Nanobody substitutions against a DUF4398 domain protein

An alanine, with only a methyl group for a side chain, sits in the middle of this site, flanked by leucines on a helical face crowded with glutamates. The target is a DUF4398 domain-containing protein from unclassified Betaproteobacteria, possibly just one domain of it, and the binder is a nanobody. All structures here are models, and every binding outcome is a prediction drawn from them, not a measurement.

Target: MISIFRRLTFIFLISQLTTISAFGQSDIQNRAESALAEARSLNEKARIGGARWIIAEEHLLAAEELVSNQLYSDGLETANKAIHFFTLGLKQKKEPLYEHR

Starting nanobody: QVQLQESGGGLVQAGGSLRLSCAASGILLGRSILAWYRQTPGKQRERIAIITSSGRTNYVDSVKGRFTISRDDAKNTMYLQMNSLIPEDTAVYYCNLISFLGGEITHFWGRGTQVTVSS

Predicted structure:
């Protein structure tokens, strides 16, 4: 009875540790891929609307390379920069006067 | 010191072919994004071809189907194969390395090589 309970408890603890590790890795990967998807959507809007800045496109390309190489933390940061520059380009198109590179 | 050195430019007849090379020193091509630009007098420098570390490529419409960008990371060199050249391809051609390690984008440029296409 006690020996079986200790073995089941040990197996349960190992399963929880494995799940926690998979969650942590999946979380940063999911965040990076989600940001990349948003950046791709904004890239299409900017291209169609004639509001695409070169610096935004470069950050998107870099983010795609970083994510494809499983560098998710850097990929997320770079994708967020792409989103930022796409958003600025789209805002400048609506409120014309300046071009950012 | 990072240096990019273009070679293979020159004079060529219309319809001819030319292969540009860009040798890198002081930096490994590695996970960098590589591009070719060209510039004609009085115009802005134009990015005409780009290649990622995974080998994905993109081209502007004016060169698509005629030009091929490639990379050889073992030789630390990238290439531009230019076929079916026309006089409008006359320009100074620049290689470009885009480094993005650490989330910061840095551009390195070659000095350029002249390509002249005679009719």
């Amino acid at each position: 009875m006690i020996s079986i309970f200790r073995r089941l408890t040990f197996i349960f603890l190992i399963s929880q540790l494995t799940t926690i590790s998979a969650f942590g890795q999946s979380d940063i990967q999911n965040r990076a891929e989600s940001a990349l998807a948003e950046a791709r959507s904004l890239n299409e809007k900017a291209r169609i609307g004639g509001a695409r800045w070169i610096i935004a496109e470069e950050h998107l390309l870099a983010a795609e390379e970083l994510v494809s190489n499983q560098l998710y933390s850097d990929g997320l940061e770079t994708a967020n920069k792409a989103i930022h520059f796409f958003t600025l380009g789209l805002k400048q198109k609506k409120e014309p006067l300046y071009e950012h590179r | 010191q990072v240096q990019l050195q273009e070679s293979g430019g020159g004079l060529v007849q219309a319809g001819g072919s030319l292969r540009l090379s860009c040798a890198a020193s002081g930096i490994l091509l590695g996970r960098s994004i590589l591009a070719w630009y060209r510039q004609t007098p009085g115009k802005q420098r134009e990015r005409i071809a780009i290649i990622t570390s995974s080998g994905r490529t993109n081209y502007v419409d004016s060169v698509k189907g005629r030009f091929t960008i490639s990379r050889d990371d073992a030789k630390n060199t990238m290439y531009l194969q230019m076929n079916s050249l026309i006089p409008e391809d006359t320009a100074v051609y620049y290689c470009n390395l885009i480094s993005f390690l650490g989330g910061e984008i840095t551009h390195f440029w070659g000095r350029g090589t002249q390509v002249t296409v005679s009719s």

Numbering runs sequentially along each chain, with no antibody scheme. At the start, the nanobody's CDR3 lays Phe100 over target Ala62, Glu65 and Leu66, and Ile105 against target Glu58 and His59. Ile33 of CDR1 rests on target Leu61 and Glu65. Binder Arg47, Arg56 and Glu104 form salt bridges with target Glu57, Glu64 and Lys81, respectively. Each round makes substitutions in the parent, meaning the best design so far, and is judged against it.

Round 1. As a result of F100A/H107G, predicted affinity toward the target drops. In the parent, Phe100 covers target Ala62 and Leu66, while His107, also in CDR3, hydrogen-bonds to target Glu58. The variant has no reliable pose, so its contacts can't be read. Removing a ring and a hydrogen bond together plausibly leaves the loop too little to hold on with.

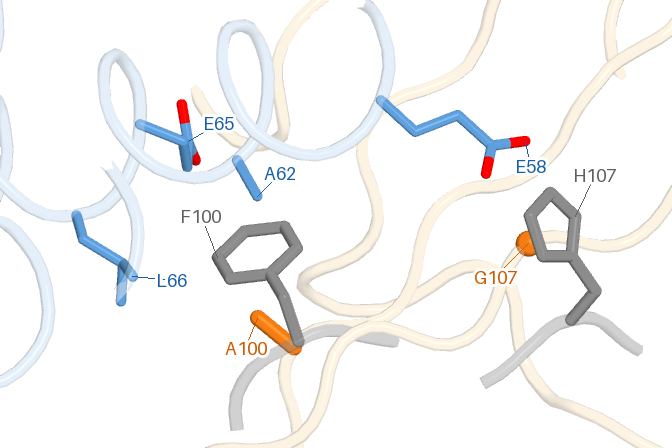
F100A/H107G beside target Glu58, Ala62, Glu65 and Leu66, with old side chains in gray, new ones in orange and target residues in blue. Here and below, any dashes link polar atoms that lie close in one sampled model; the text counts only contacts that most of the models share.

Round 2. For the R56K/F100Q variant, the interface is predicted to bind worse, and the model can't place the nanobody with confidence. Lysine keeps the charge that CDR2's Arg56 offers target Glu64, though with fewer hydrogen-bonding options. Glutamine puts a polar amide where Phe100 meets the nonpolar Ala62 and Leu66 of the target. Either could be responsible, and the parent stays.

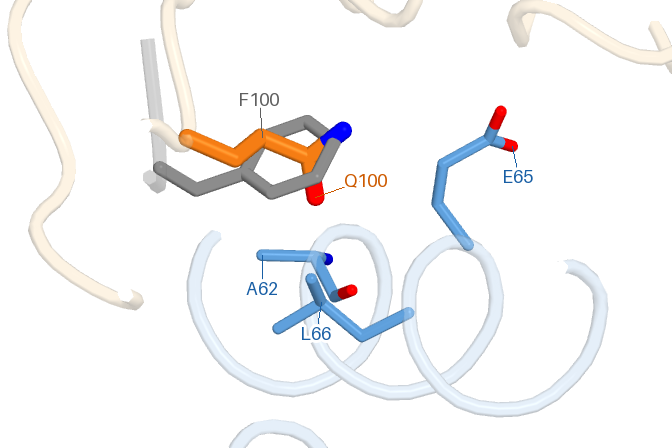
F100Q with target Ala62, Glu65 and Leu66.

Round 3. I33W/H107N has this consequence for complex formation: a predicted loss. Again no trustworthy pose emerges. Tryptophan may be too bulky for the space Ile33 fills against target Leu61 and Glu65, and asparagine may not reach target Glu58 as His107 does.

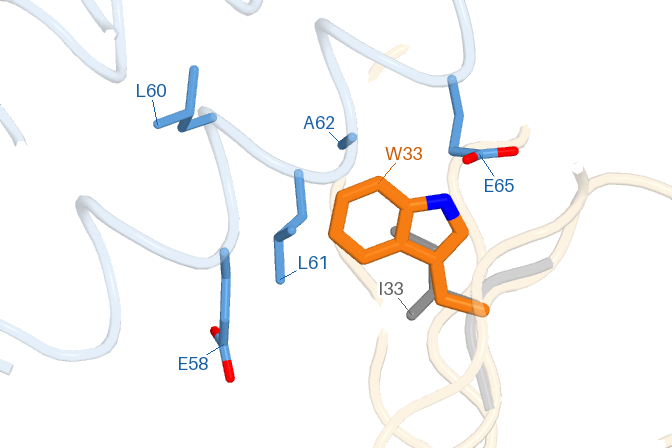
I33W, overlaid on the parent's pose, near target Glu58, Leu61, Ala62 and Glu65.

Round 4. With R31K/S54R/I105V, modelled affinity falls and the pose is uncertain. In the parent, Arg31 of CDR1 has no consistent target contact, Ser54 of CDR2 only grazes target Glu65, and Ile105 lies against target Glu58 and His59. Valine could thin out that packing. An extra arginine sounds suitable for an acidic surface, but it doesn't rescue this combination.

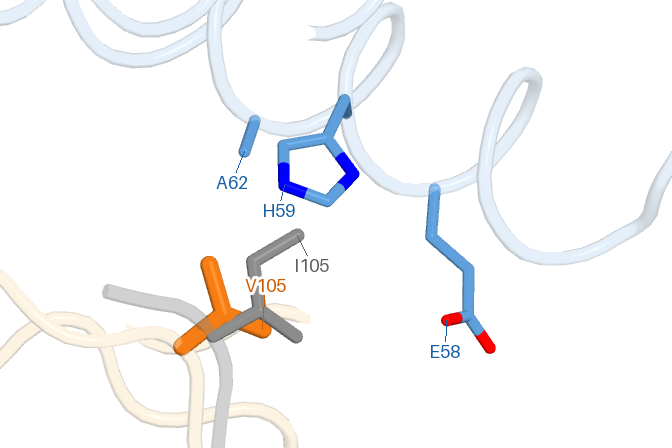
I105V, overlaid on the parent's pose, near target Glu58, His59 and Ala62.

Round 5. The R31K/S54P/F100M variant is expected to bind worse, and it also lacks a dependable pose. Methionine keeps binder position 100 hydrophobic but gives up the flat ring over target Ala62 and Leu66. Proline restricts the CDR2 backbone next to target Glu65. Those look likelier causes than the conservative change at the noncontacting Arg31, though nothing separates the three. The starting design remains the parent.

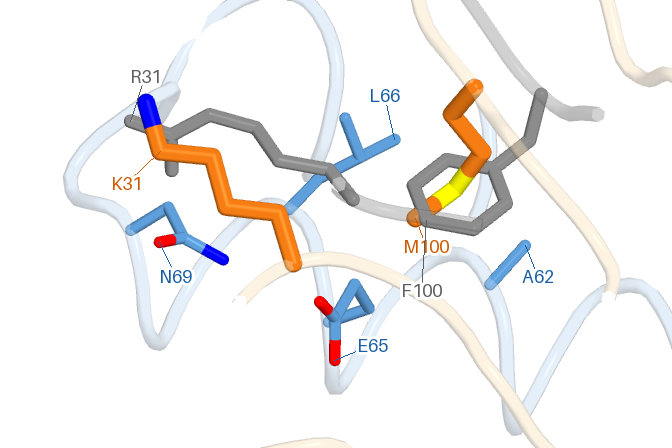
F100M/R31K with target Ala62, Glu65, Leu66 and Asn69.

Round 6. I33L/F100Y and its effect on complex formation: a large predicted gain. Tyr100 covers the same target residues as phenylalanine, Ala62, Glu65 and Leu66. Leu33 keeps target Leu61 and trades Glu65 for Ala62. The framework also engages more: binder Tyr37 hydrogen-bonds to target Glu58, and Arg47 adds a salt bridge to Glu58 and packing on Ile54. My reading is that the pair lets the whole nanobody seat better, although neither substitution can claim that alone. Both carry forward.

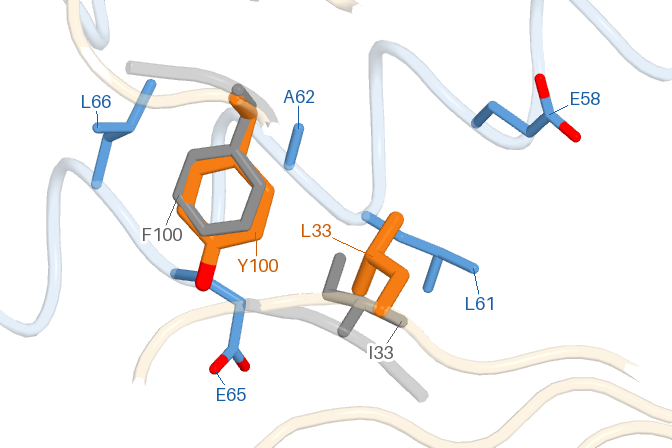
I33L/F100Y with target Glu58, Leu61, Ala62, Glu65 and Leu66.

Round 7. As a result of T52N/Y100A, some predicted affinity is lost. Asn52 in CDR2 still lies against target Glu65, as threonine did. Ala100 keeps target Ala62 and Leu66 but no longer reaches Glu65. Binder Leu33 and Ile105 pick up target Glu65 and Ala62, respectively, while three contacts go: binder Arg47 with Ile54, Asn58 with Glu57, and Ile98 with Glu58. The neighbors seem to compensate only partly for the missing ring.

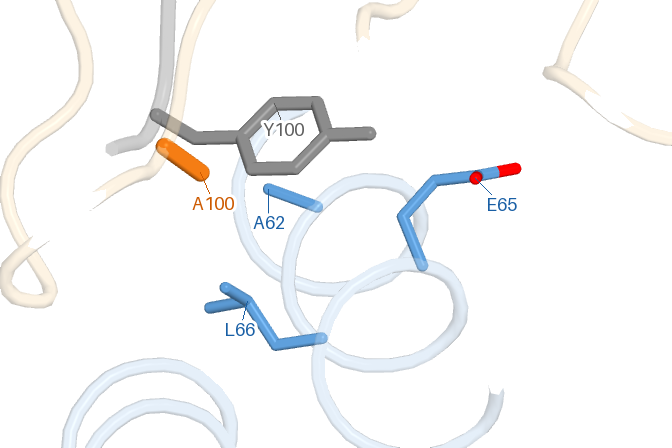
Y100A with target Ala62, Glu65 and Leu66.

Round 8. For R56T/G103Y, the modelled interface binds worse. CDR3's Gly103 only brushes target Asp74, Thr78 and Lys81, whereas Tyr103 packs against Glu77 and makes a backbone hydrogen bond to Lys81. However, Thr56 gives up the salt bridge to target Glu64, and binder Ile105 loses target Glu58. The new contacts at the edge apparently don't pay for the established ones.

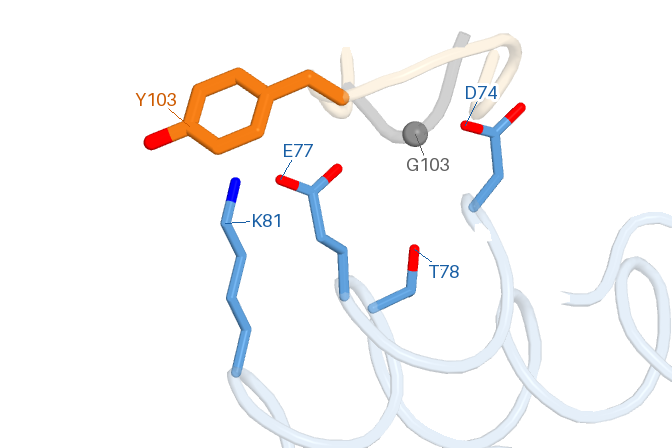
G103Y with target Asp74, Glu77, Thr78 and Lys81.

Round 9. R56Y/G103D brings a large predicted loss in complex formation, with no credible pose. Tyrosine can't replace the charge pairing of Arg56 with target Glu64. Aspartate at binder position 103 would be near target Lys81, but also near Asp74 and Glu77. Less positive and more negative charge is probably a poor trade here, and losing glycine's flexibility may add to the cost.

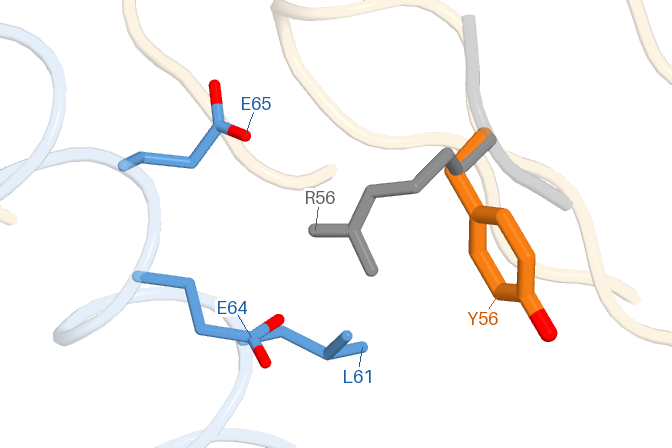
R56Y, overlaid on the parent's pose, near target Leu61, Glu64 and Glu65.

Round 10. Following G30D/N58R, predicted affinity rises. Position 30 in CDR1 has no lasting target contact as either residue. In CDR2, Asn58 hydrogen-bonds to target Glu57, but Arg58 merely skims Glu57 and Leu61. A backbone hydrogen bond to target Glu65 passes from binder Ser53 to Ser54, Leu33 loses target Ala62, and Tyr37 loses its bond to target Glu58. These contacts don't explain the gain, though longer-range attraction between arginine and the glutamates might contribute. This becomes the parent.

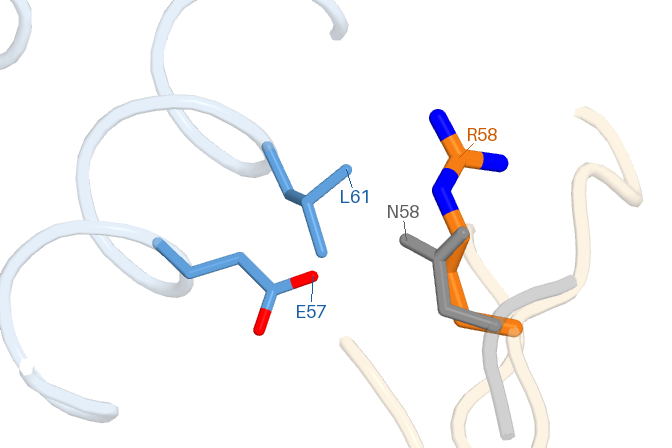
N58R with target Glu57 and Leu61.

Round 11. The R58S/Y100F/E104M variant is predicted to bind far worse. The pose shifts: Phe100 sits on target Glu58, Leu61 and Ala62, leaving Glu65 and Leu66, and Ser58 ends up just touching target Leu71. Met104 can't make the salt bridge from Glu104 to target Lys81 and only grazes Leu61. Binder Thr52 and Ser54 both lose contacts with target Glu65. Phenylalanine occupied the original patch in the starting design, so the slide may owe more to changing the charged flanks than to the missing hydroxyl.

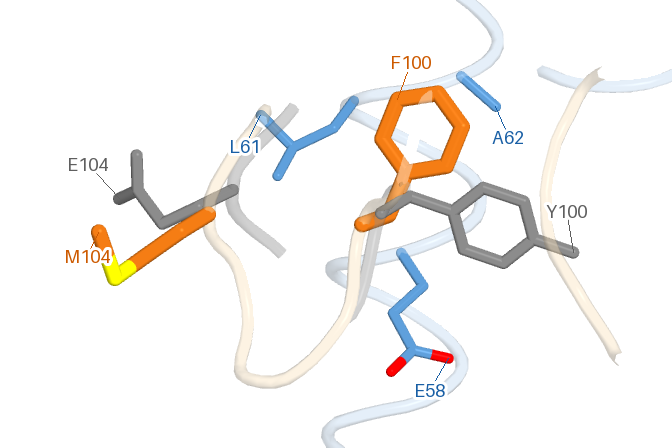
Y100F/E104M, with the parent overlaid on the variant's pose, near target Glu58, Leu61 and Ala62.

Round 12. E104D/I105L and its consequence for the complex: a predicted gain. Asp104 keeps the salt bridge to target Lys81 and, like glutamate, sits close to the like-charged Glu77. Leu105 packs on target Glu58 and His59, just as isoleucine did. With the same partners on both counts, the contacts give no clear reason, and a subtly better fit is only a guess. Both substitutions are kept.

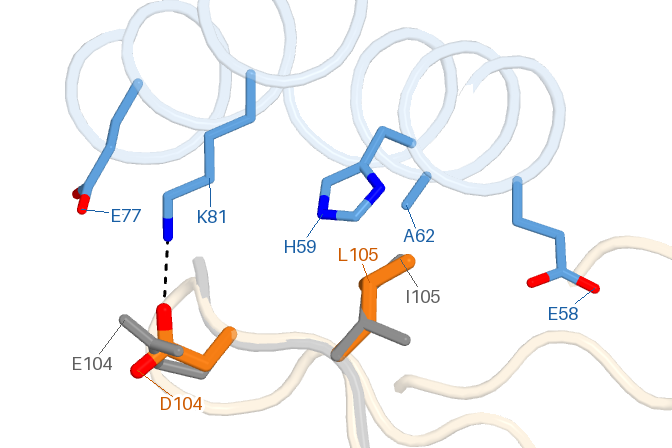
E104D/I105L with target Glu58, His59, Ala62, Glu77 and Lys81.

Round 13. As a result of L28T/L105M/H107R, modelled affinity is gained. Met105 retains target Glu58 and His59 and extends to Ala62, as suits a longer, flexible hydrophobic chain. Arg107 turns histidine's hydrogen bond with target Glu58 into a salt bridge. Position 28 in CDR1 stays out of steady contact. The two CDR3 changes are the likelier contributors, and all three pass into the new parent.

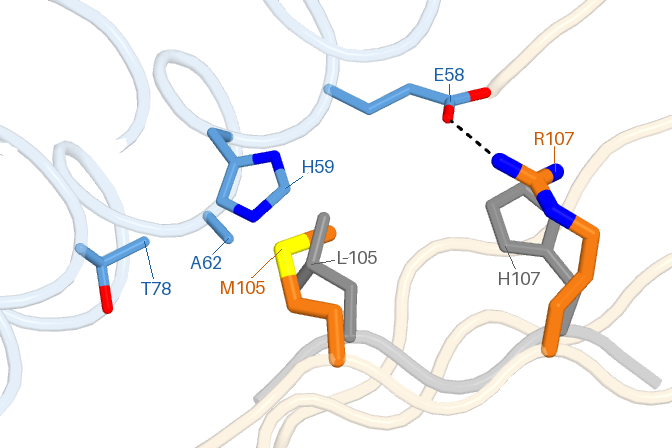
L105M/H107R with target Glu58, His59, Ala62 and Thr78.

Round 14. For L33Y/Y100N, the interface is expected to bind much worse. Where Leu33 rests on target Glu58 and Leu61, Tyr33 packs on Leu61, Ala62 and Glu65 and hydrogen-bonds to the backbone of the first two. But Asn100 has no stable contact, giving up tyrosine's hold on target Ala62, Glu65 and Leu66. Binder Arg58 gains packing on target Leu61, while Thr52 loses packing on Leu61 and Glu65, and Arg56 on Glu64. A ring in CDR1 seems unable to replace the one in CDR3, and it may crowd CDR2.

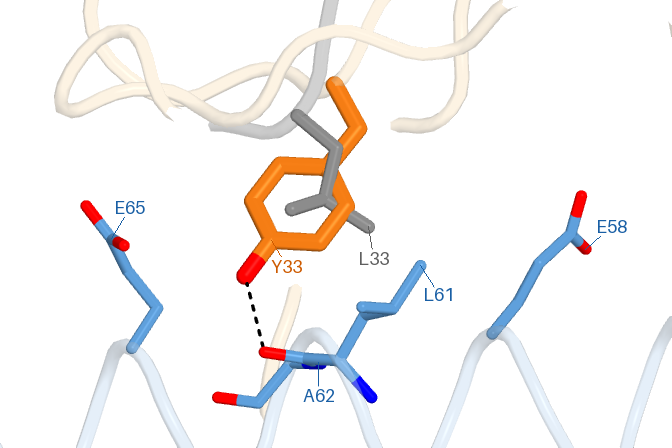
L33Y with target Glu58, Leu61, Ala62 and Glu65.

Round 15. Y100W/D104S leads to a large predicted loss for the complex. Although bigger than tyrosine, Trp100 keeps only target Ala62 and loses Glu65 and Leu66. Ser104 escapes the nearby negative charge of target Glu77 but trades the Lys81 salt bridge for a glancing contact. Ring shape and charge pairing could both matter here.

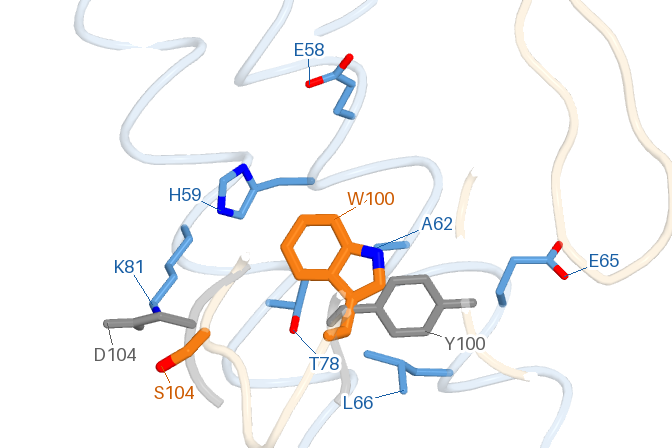
Y100W/D104S with target residues including Ala62, Glu65, Leu66 and Lys81.

Round 16. With L33K/T52A/G103N, predicted affinity falls sharply and no convincing pose remains. Lysine brings a charge to where Leu33 meets target Leu61, which may be costly even with Glu58 nearby. Alanine removes the hydroxyl that Thr52 uses to bond to target Glu65 and trims its packing. Asparagine may constrain the loop where Gly103 passes target Lys81. The blame can't be divided.

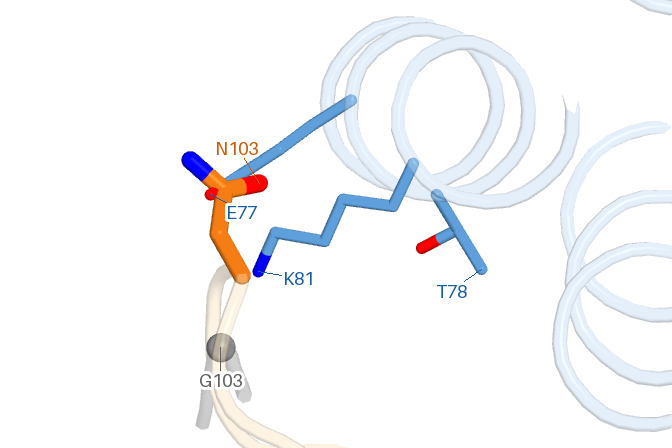
G103N, overlaid on the parent's pose, near target Glu77, Thr78 and Lys81.

The best design overall is the round 13 variant, which carries L28T/G30D/I33L/N58R/F100Y/E104D/I105M/H107R relative to the start. It is predicted to bind far better than the starting nanobody, and its modelled interface is confident.

Final nanobody: QVQLQESGGGLVQAGGSLRLSCAASGITLDRSLLAWYRQTPGKQRERIAIITSSGRTRYVDSVKGRFTISRDDAKNTMYLQMNSLIPEDTAVYYCNLISYLGGDMTRFWGRGTQVTVSS

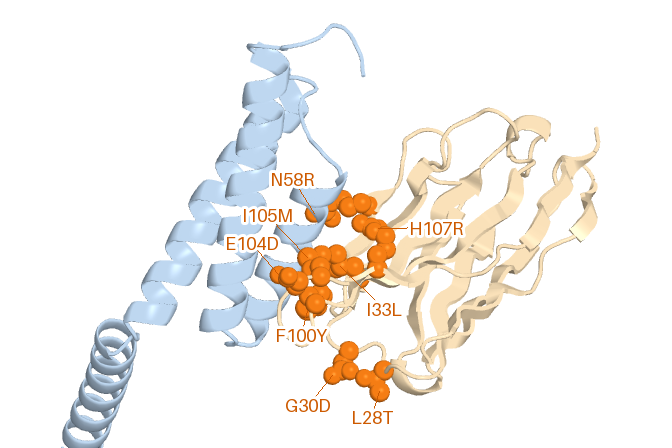
The whole final complex, with the target in pale blue, the binder in pale orange and side chains that differ from the start as orange spheres.

So what does this target want? Since every round combines substitutions, the preferences at single positions are inferences. In the middle, the predictions favor nonpolar cover: binder Tyr100 over target Ala62, Glu65 and Leu66, Leu33 and Ile50 on target Leu61, and Met105 along target Glu58, His59 and Ala62.

Around that, they favor matched charges and hydrogen bonds. Binder Arg47 pairs with target Glu57 and Glu58, Arg107 with Glu58, and Arg56 with Glu64 and Glu65. The small hydroxyl residues Thr52, Ser53 and Ser54 gather around target Glu65, and an acid at binder position 104 meets target Lys81.

The predictions disfavor combinations that replace Arg56 or Gly103, remove the acid at 104, or put an aromatic or charged residue at 33. The same goes for a small, flexible or oversized side chain in place of the ring at 100. Be wary of buying a new contact at the expense of the central packing or an existing salt bridge.